Substitutions in a minibinder against a rhodanese domain-containing protein

The target was a bacterial rhodanese domain-containing protein.

Target sequence: MGKKVQEMLDNANQRVPKVEVNQAMEWMNDGNTVFVDVRSKDAVRDSGLVRGAVHAERGMIEFFADQEHALGKPELKPAKRVVLYCAAGGQAALAGATLLDMGYENVHNLGSFQGWKDAGGEVENP

Starting binder sequence: SDYNPNAVYDYSSDNFAELMRIIEAKGPDAREKMDALIDKMRRERTPENAEDTDGLIGLVKHAKRRLFG

All structures and binding outcomes described here were computed, and none was measured in an experiment.

The first step made two substitutions in the binder, Asp10→Gln and His62→Gln, and computed binding went down. Asp10, in the N-terminal loop, had only grazed target Lys41, whereas His62 in helix 3 had rested against target Leu71 and hydrogen-bonded to the backbone of Gly72. Losing the ring seemed the likelier cost, but the variant could not be placed reliably on the target. The starting design remained the running best.

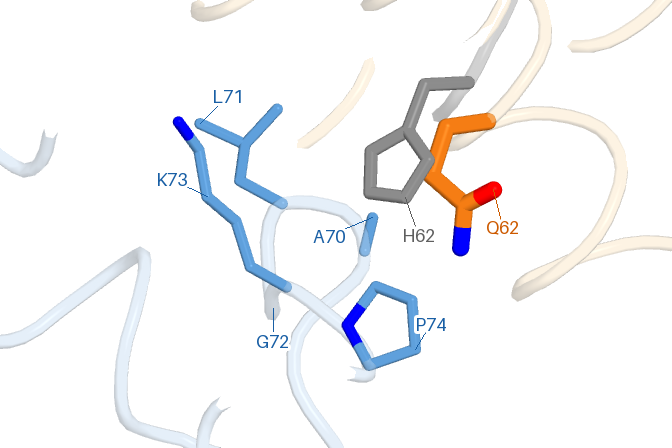
His62→Gln, with the old side chain in gray, the new one in orange and target residues Ala70 to Pro74 in blue. The close-ups each come from a single predicted structure, whose polar contacts are dashed; the description keeps to bonds found in a majority of the models.

Tyr9→Phe with Ala63→Pro was predicted to be harmful. The binder's loop residue Tyr9 had leaned on target Phe64, and Ala63 in helix 3 on target Ala70. Phenylalanine keeps the aromatic ring, while proline removes a backbone hydrogen bond donor and tends to break helices. A distorted helix 3 was therefore plausible, though there was no dependable complex to inspect.

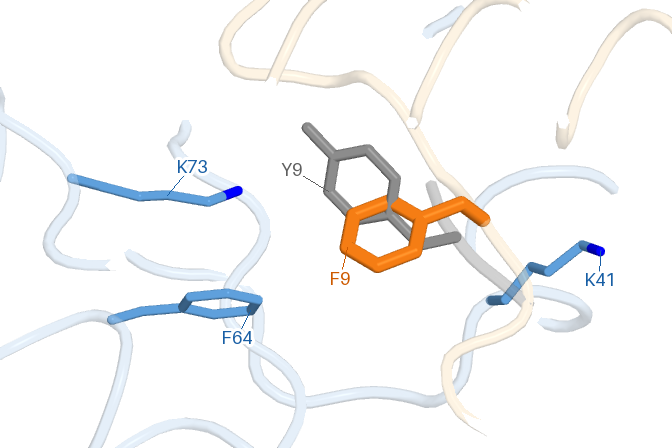
Tyr9→Phe with target Lys41, Phe64 and Lys73.

For Leu19→Phe, Ile23→Gly, Glu51→Lys and Ala63→Leu, the predicted effect was negative. Binder Ile23 in helix 1 and Ala63 had together covered target Ala70 and Leu71, with binder Leu19 at the fringe, while Glu51 in helix 3 had formed a salt bridge with target Arg45. The step reshaped a nonpolar surface and reversed a charge at once, and its uncertain pose could not separate those effects.

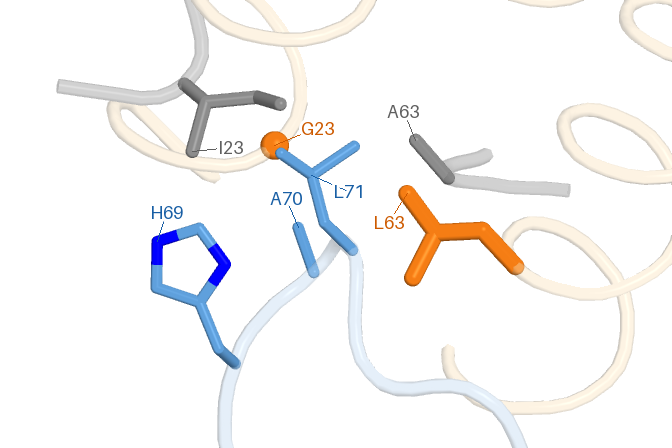
Ile23→Gly and Ala63→Leu with target His69, Ala70 and Leu71.

Computed binding went down with Ile23→Trp and Arg66→Ile. Arg66, near the end of the binder's helix 3, had hydrogen-bonded to the target backbone at Gln67, His69 and Gly72. An isoleucine side chain cannot do that, and tryptophan may have crowded target Ala70 and Leu71. No convincing arrangement of the two chains emerged.

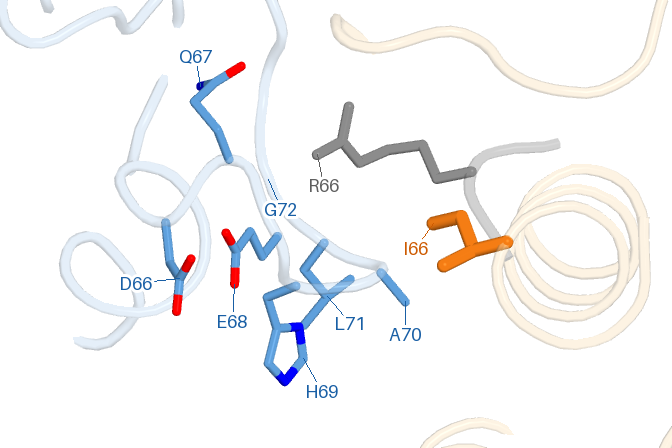
Arg66→Ile with target residues Asp66 to Gly72.

The combination of Pro5→Ser, Phe16→His, His62→Asn and Arg66→Gln had a negative predicted effect. Binder Pro5 had made backbone hydrogen bonds to target His55 and Lys73, and Phe16 in helix 1 had lain against target Met60. Serine could have loosened the loop, histidine is a more polar partner for methionine, and the shorter amides might not have reached target Gly72. The binding mode was unresolved.

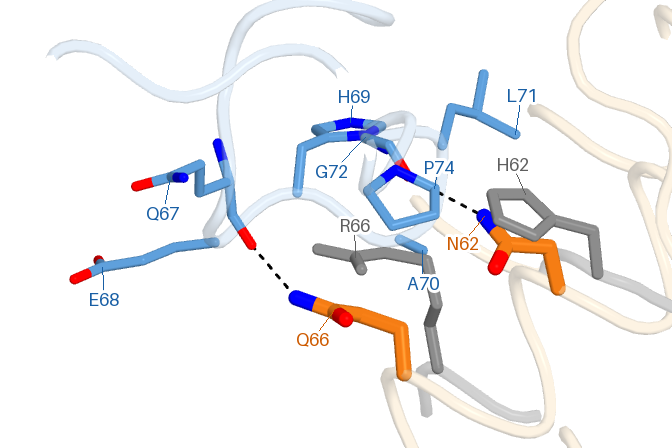
Arg66→Gln and His62→Asn with target residues Gln67 to Gly72 and Pro74.

Asp10→Asn, Phe16→Val, Asp52→Ala and Leu67→Ile were together predicted to be harmful. Asp52 in helix 3 had formed salt bridges with target Lys41 and Arg45, and binder Leu67 had touched target Ala70. Removing negative charge beside that basic pair was one possible cause, and shrinking the side chain against target Met60 was another. Neither could be checked without a trustworthy pose.

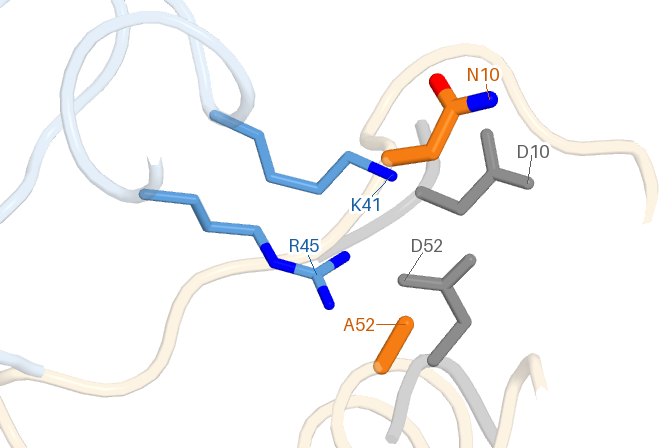
Asp52→Ala and Asp10→Asn with target Lys41 and Arg45.

With Asn4→Ser, Tyr11→Val, Glu32→Ala and Arg43→Ala, computed binding went up sharply, and this design became the running best. Of these positions only 11 touched the target, where valine kept the packing against Glu57 and Met60 but gave up Phe64. Position 4 lay in the binder's loop, and 32 and 43 in helix 2.

Nearby, binder Pro5 picked up target Val54, Ala7 gained a backbone hydrogen bond to target His55, and Val8 exchanged target Arg45 and His55 for Pro126. The loop may have seated itself better, but no single substitution could be credited.

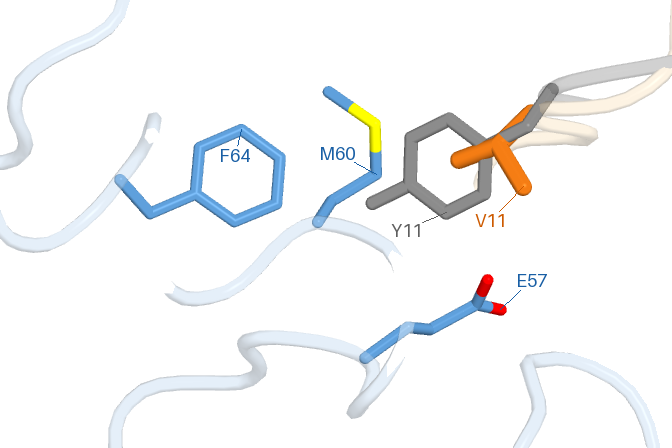
Tyr11→Val with target Glu57, Met60 and Phe64.

On that new background, Glu51→Gln and Ala63→Met had a strongly negative predicted effect. Gln51 still lay against target Arg45 but lacked the salt bridge, and Met63 reached target Leu71 as well as Ala70. Meanwhile binder Tyr3, Ala7 and Tyr9 lost contacts with target Lys73, His55 and Phe64, respectively. The extra bulk in helix 3 may have shifted the binder at the loop's expense.

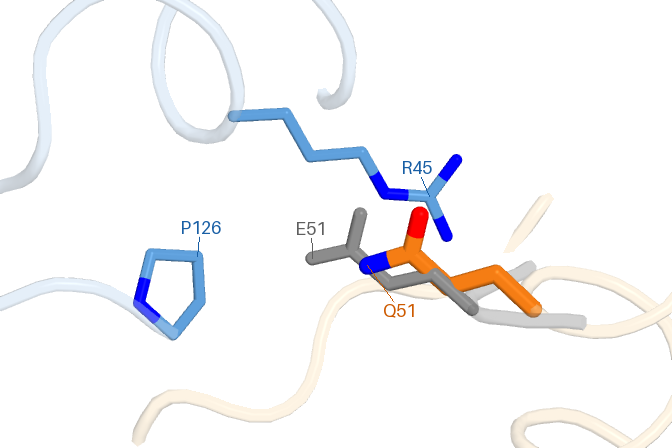
Glu51→Gln with target Arg45 and Pro126.

Ala7→Thr, Glu51→Trp, His62→Tyr and Arg66→Ala sent computed binding far down. Tyr62 preserved the histidine's contacts with target Gly72 and Pro74, but Ala66 only touched target Ala70 and made none of the arginine's hydrogen bonds. Trp51 replaced the salt bridge with packing alone, and Thr7 lost the backbone bond to target His55. Added aromatic surface apparently did not repay these polar losses.

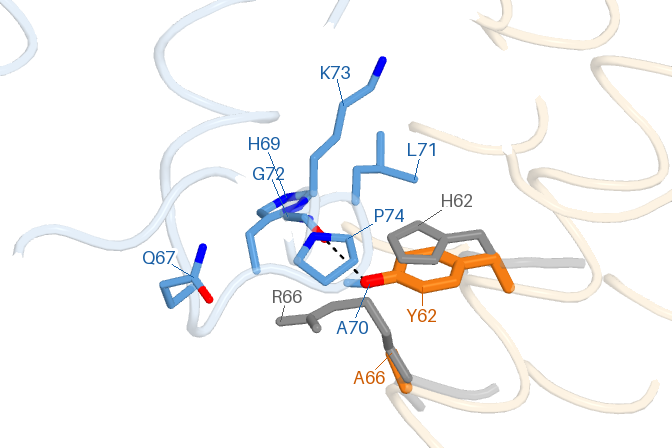
His62→Tyr and Arg66→Ala with target Gln67 and His69 to Pro74.

The pair Asn6→Tyr and His62→Arg was predicted to be very harmful. Binder Asn6 had sat against target Leu49 and Pro126 while hydrogen-bonding to Glu124, a spot that may suit a small amide better than a large ring. Arginine also replaced the compact histidine beside target Gly72 and Pro74, and the modelled complex was too uncertain to assign blame.

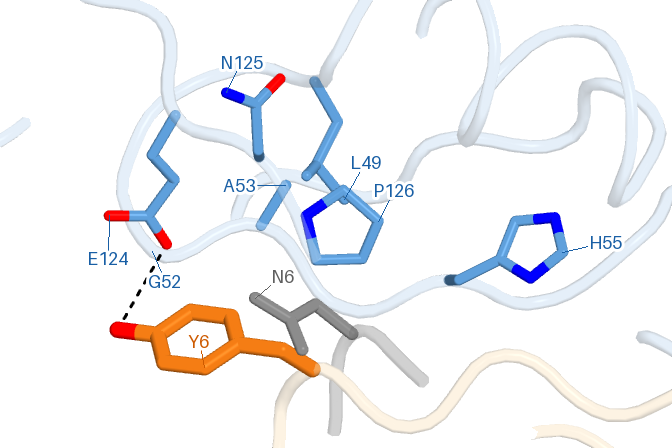
Asn6→Tyr with target residues including Leu49, His55, Glu124 and Pro126.

Computed binding dropped steeply after Glu51→Tyr and Leu59→Trp, both in helix 3. Tyr51 traded the salt bridge for a hydrogen bond to the backbone of target Pro126, and Trp59 added target Lys73 to the leucine's partners, Phe64 and Leu71. Yet binder Asn6, Ala7 and Tyr9 each lost a contact, again suggesting that bulk on this helix unsettled the loop.

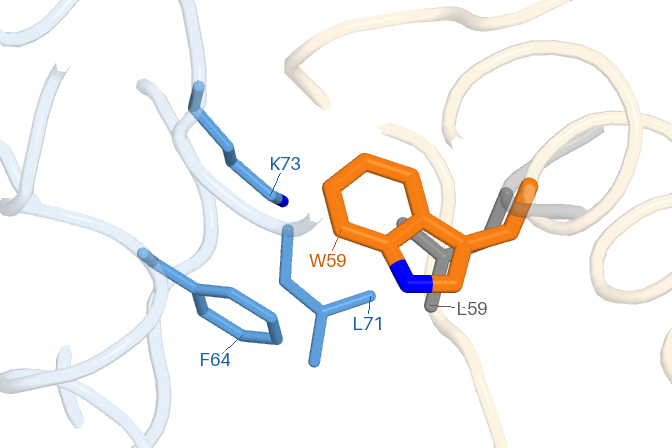
Leu59→Trp with target Phe64, Leu71 and Lys73.

The step comprising Ala7→Val, Glu51→Gln, Leu59→Ile and Arg66→Lys had a large negative predicted effect. Lys66 retained the hydrogen bonds to the target backbone, and Gln51 made a hydrogen bond to target Arg45 in place of the salt bridge. Val7, however, left target His55, while Ile59 lost target Phe64 and scarcely reached Leu71. Side chains branched close to the backbone may have fitted poorly at these sites.

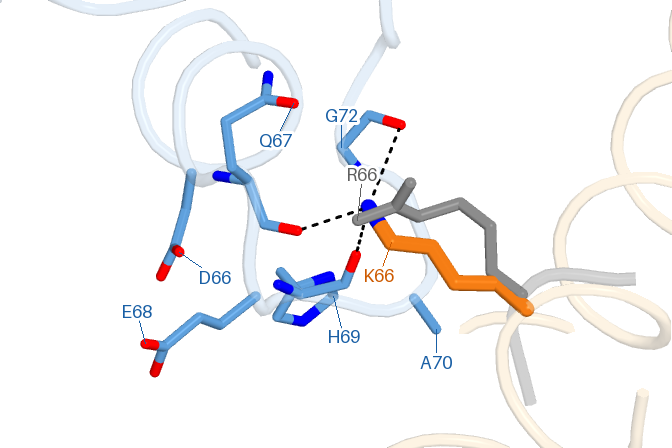
Arg66→Lys with target residues Asp66 to Ala70 and Gly72.

Glu51→Asp with Arg66→Ile was predicted to be severely harmful. Aspartate kept the charge but, being shorter, only brushed target Arg45. Ile66 touched target Ala70 without bonding to the backbone around it, and binder Ala7 also lost its bond to target His55. The result fitted a need for a long hydrogen bond donor at binder position 66, without isolating it.

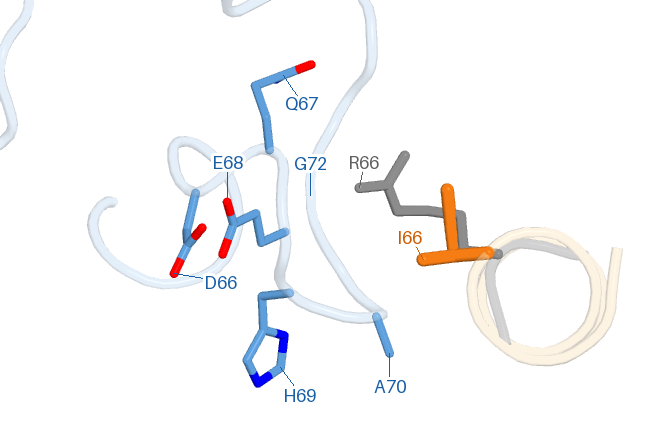
Arg66→Ile with target residues Asp66 to Ala70 and Gly72.

After Tyr3→Glu and Glu51→Gln, computed binding went down. The binder's Tyr3 had stretched along target Lys73, Pro74 and Glu75, hydrogen-bonding to the last. Glutamate held no lasting contact there, perhaps because it lacked the ring and faced a like charge. Gln51 again lost the salt bridge, but the decline was smaller than in the earlier steps containing it, hinting that their other substitutions had mattered.

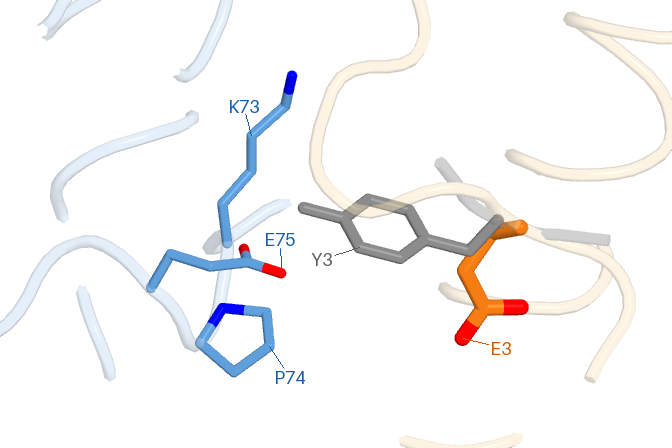
Tyr3→Glu with target Lys73, Pro74 and Glu75.

The predicted effect of Pro5→Phe, Ile23→Leu, Leu59→Ala and His62→Asn was strongly negative. Leu23 kept the packing against target Ala70 and Leu71, but the smaller Ala59 and Asn62 fell out of contact. Phe5 lay against target Pro74 and lost the backbone pairing with His55, and binder Tyr3 came away as well. Proline had probably helped hold this stretch in shape.

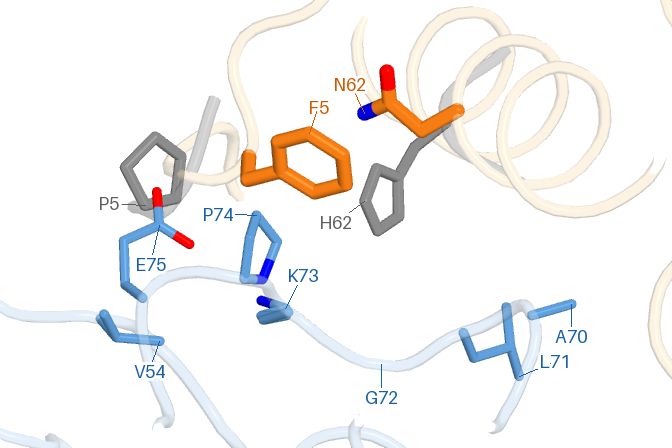
Pro5→Phe and His62→Asn with target Val54 and Ala70 to Glu75.

Val8→Ala, Phe16→Asp, Met20→Gln and Arg66→Ser brought computed binding down a long way. In the running best, Val8 had nestled against target Lys41, Val44 and Pro126, Phe16 against target Met60, and Met20 against target Phe63 and Leu71. The variant had no well-defined pose, but smaller or polar replacements presumably removed much of this packing, and serine lacked the arginine's reach.

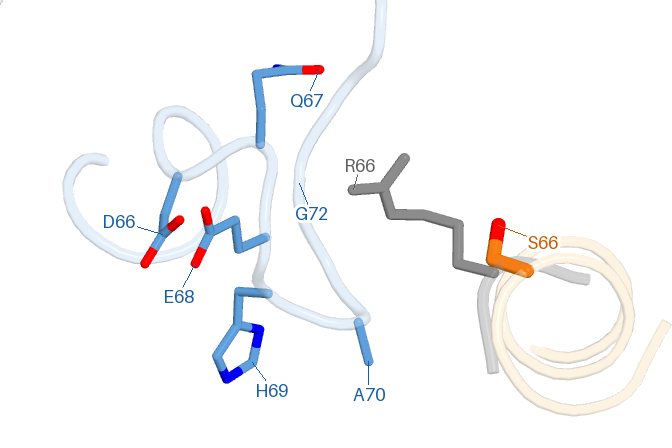
Arg66→Ser, with the variant overlaid on the earlier design's pose, beside target residues Asp66 to Ala70 and Gly72.

Taken together, Val11→Tyr, Ala43→Arg, Glu51→Arg and Arg65→Glu were predicted to be harmless, leaving computed binding about level and the running best unchanged. Tyr11 regained target Phe64, and binder positions 43 and 65 stayed off the interface. Arg51 lay against target Arg45 despite their like charges, so the salt bridge looked dispensable, unless the other substitutions compensated. Restoring the binder's original Tyr11 and Arg43 also cast doubt on whether replacing them had caused the earlier gain.

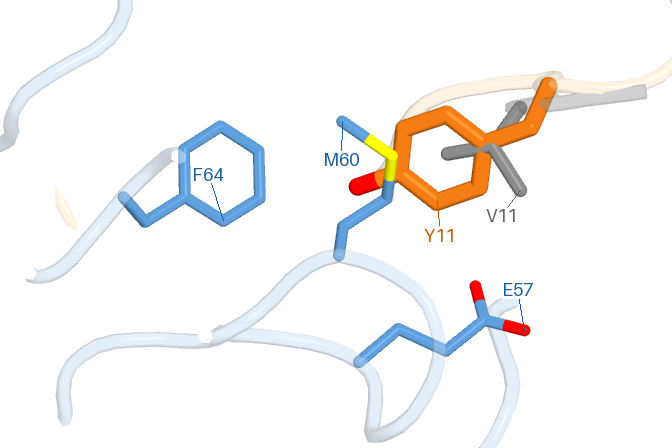
Val11→Tyr with target Glu57, Met60 and Phe64.

Asp14→Pro and Asn15→Asp were predicted to be helpful and were carried into a new running best. Neither position, at the start of helix 1, held a target contact before or after. Binder Val8 regained target His55 and His62 regained target Leu71, but other contacts lapsed, including Val11 with target Met60, so the interface offered no clear explanation. Proline and aspartate both suit the first turn of a helix and may have steadied the binder itself.

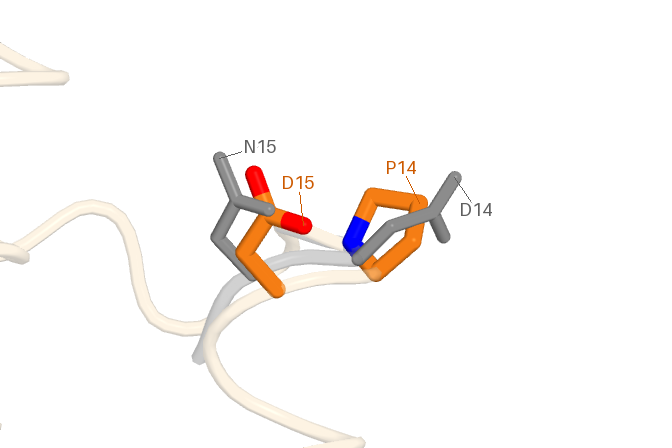
Asp14→Pro and Asn15→Asp, with no target residue near enough to be drawn.

With Pro5→Arg, Asn6→Gln, Tyr9→Arg and Arg66→Lys, computed binding went down heavily. Binder Pro5 had paired with the backbone of target His55, Asn6 had bonded to target Glu124, and Tyr9 had covered target Phe64. No reliable complex was obtained. Since Lys66 had earlier preserved the arginine's hydrogen bonds, the long, flexible replacements in the loop were the likelier cause.

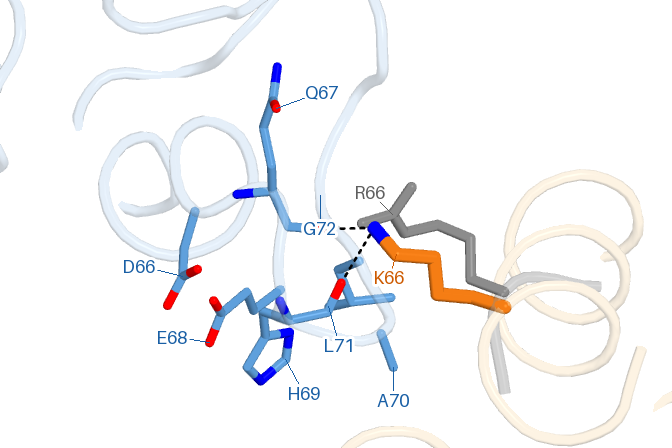
Arg66→Lys with target residues Asp66 to Gly72.

The best design overall carried Asn4→Ser, Tyr11→Val, Asp14→Pro, Asn15→Asp, Glu32→Ala and Arg43→Ala. Its computed binding was far above that of the start, and its interface was modelled with confidence.

Final binder sequence: SDYSPNAVYDVSSPDFAELMRIIEAKGPDARAKMDALIDKMRAERTPENAEDTDGLIGLVKHAKRRLFG

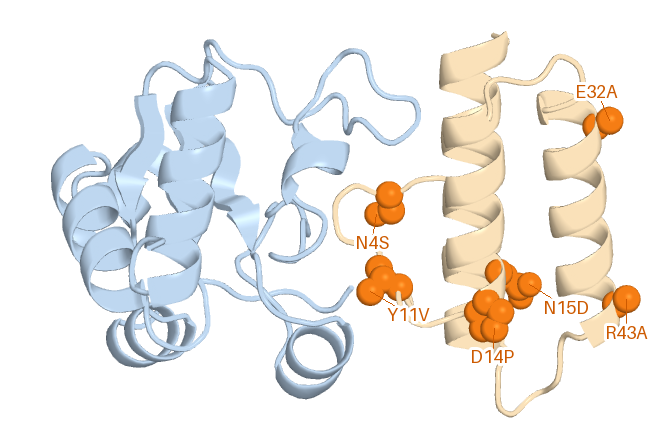
The whole final complex, with the target in pale blue, the binder in pale orange and side chains that differ from the start as orange spheres.

Against this target, the predictions favored a binder loop whose backbone bonded to target His55 through Pro5 and a small Ala7. Around them sat an aromatic Tyr3 along target Lys73 to Glu75, a short amide at Asn6 for target Glu124, a compact nonpolar Val8 by target Val44, and the Tyr9 ring on target Phe64. In the helices they favored nonpolar Phe16, Met20, Ile23, Leu59, Ala63 and Leu67 over target Met60, Phe63, Ala70 and Leu71. Binder His62 and a long donor at 66 bonded to the target's loop backbone, and an acidic Asp52 faced target Lys41 and Arg45. The charge at binder position 51 and the size at 11 appeared more negotiable.

Because substitutions always came in groups, these preferences remained inferences. The predictions disfavored designs that added bulk at binder positions 59 or 63, put proline within helix 3, stripped the nonpolar face, or replaced Pro5, Asn6 or Arg66. The designs they preferred kept the main contacts and changed mostly residues outside the interface.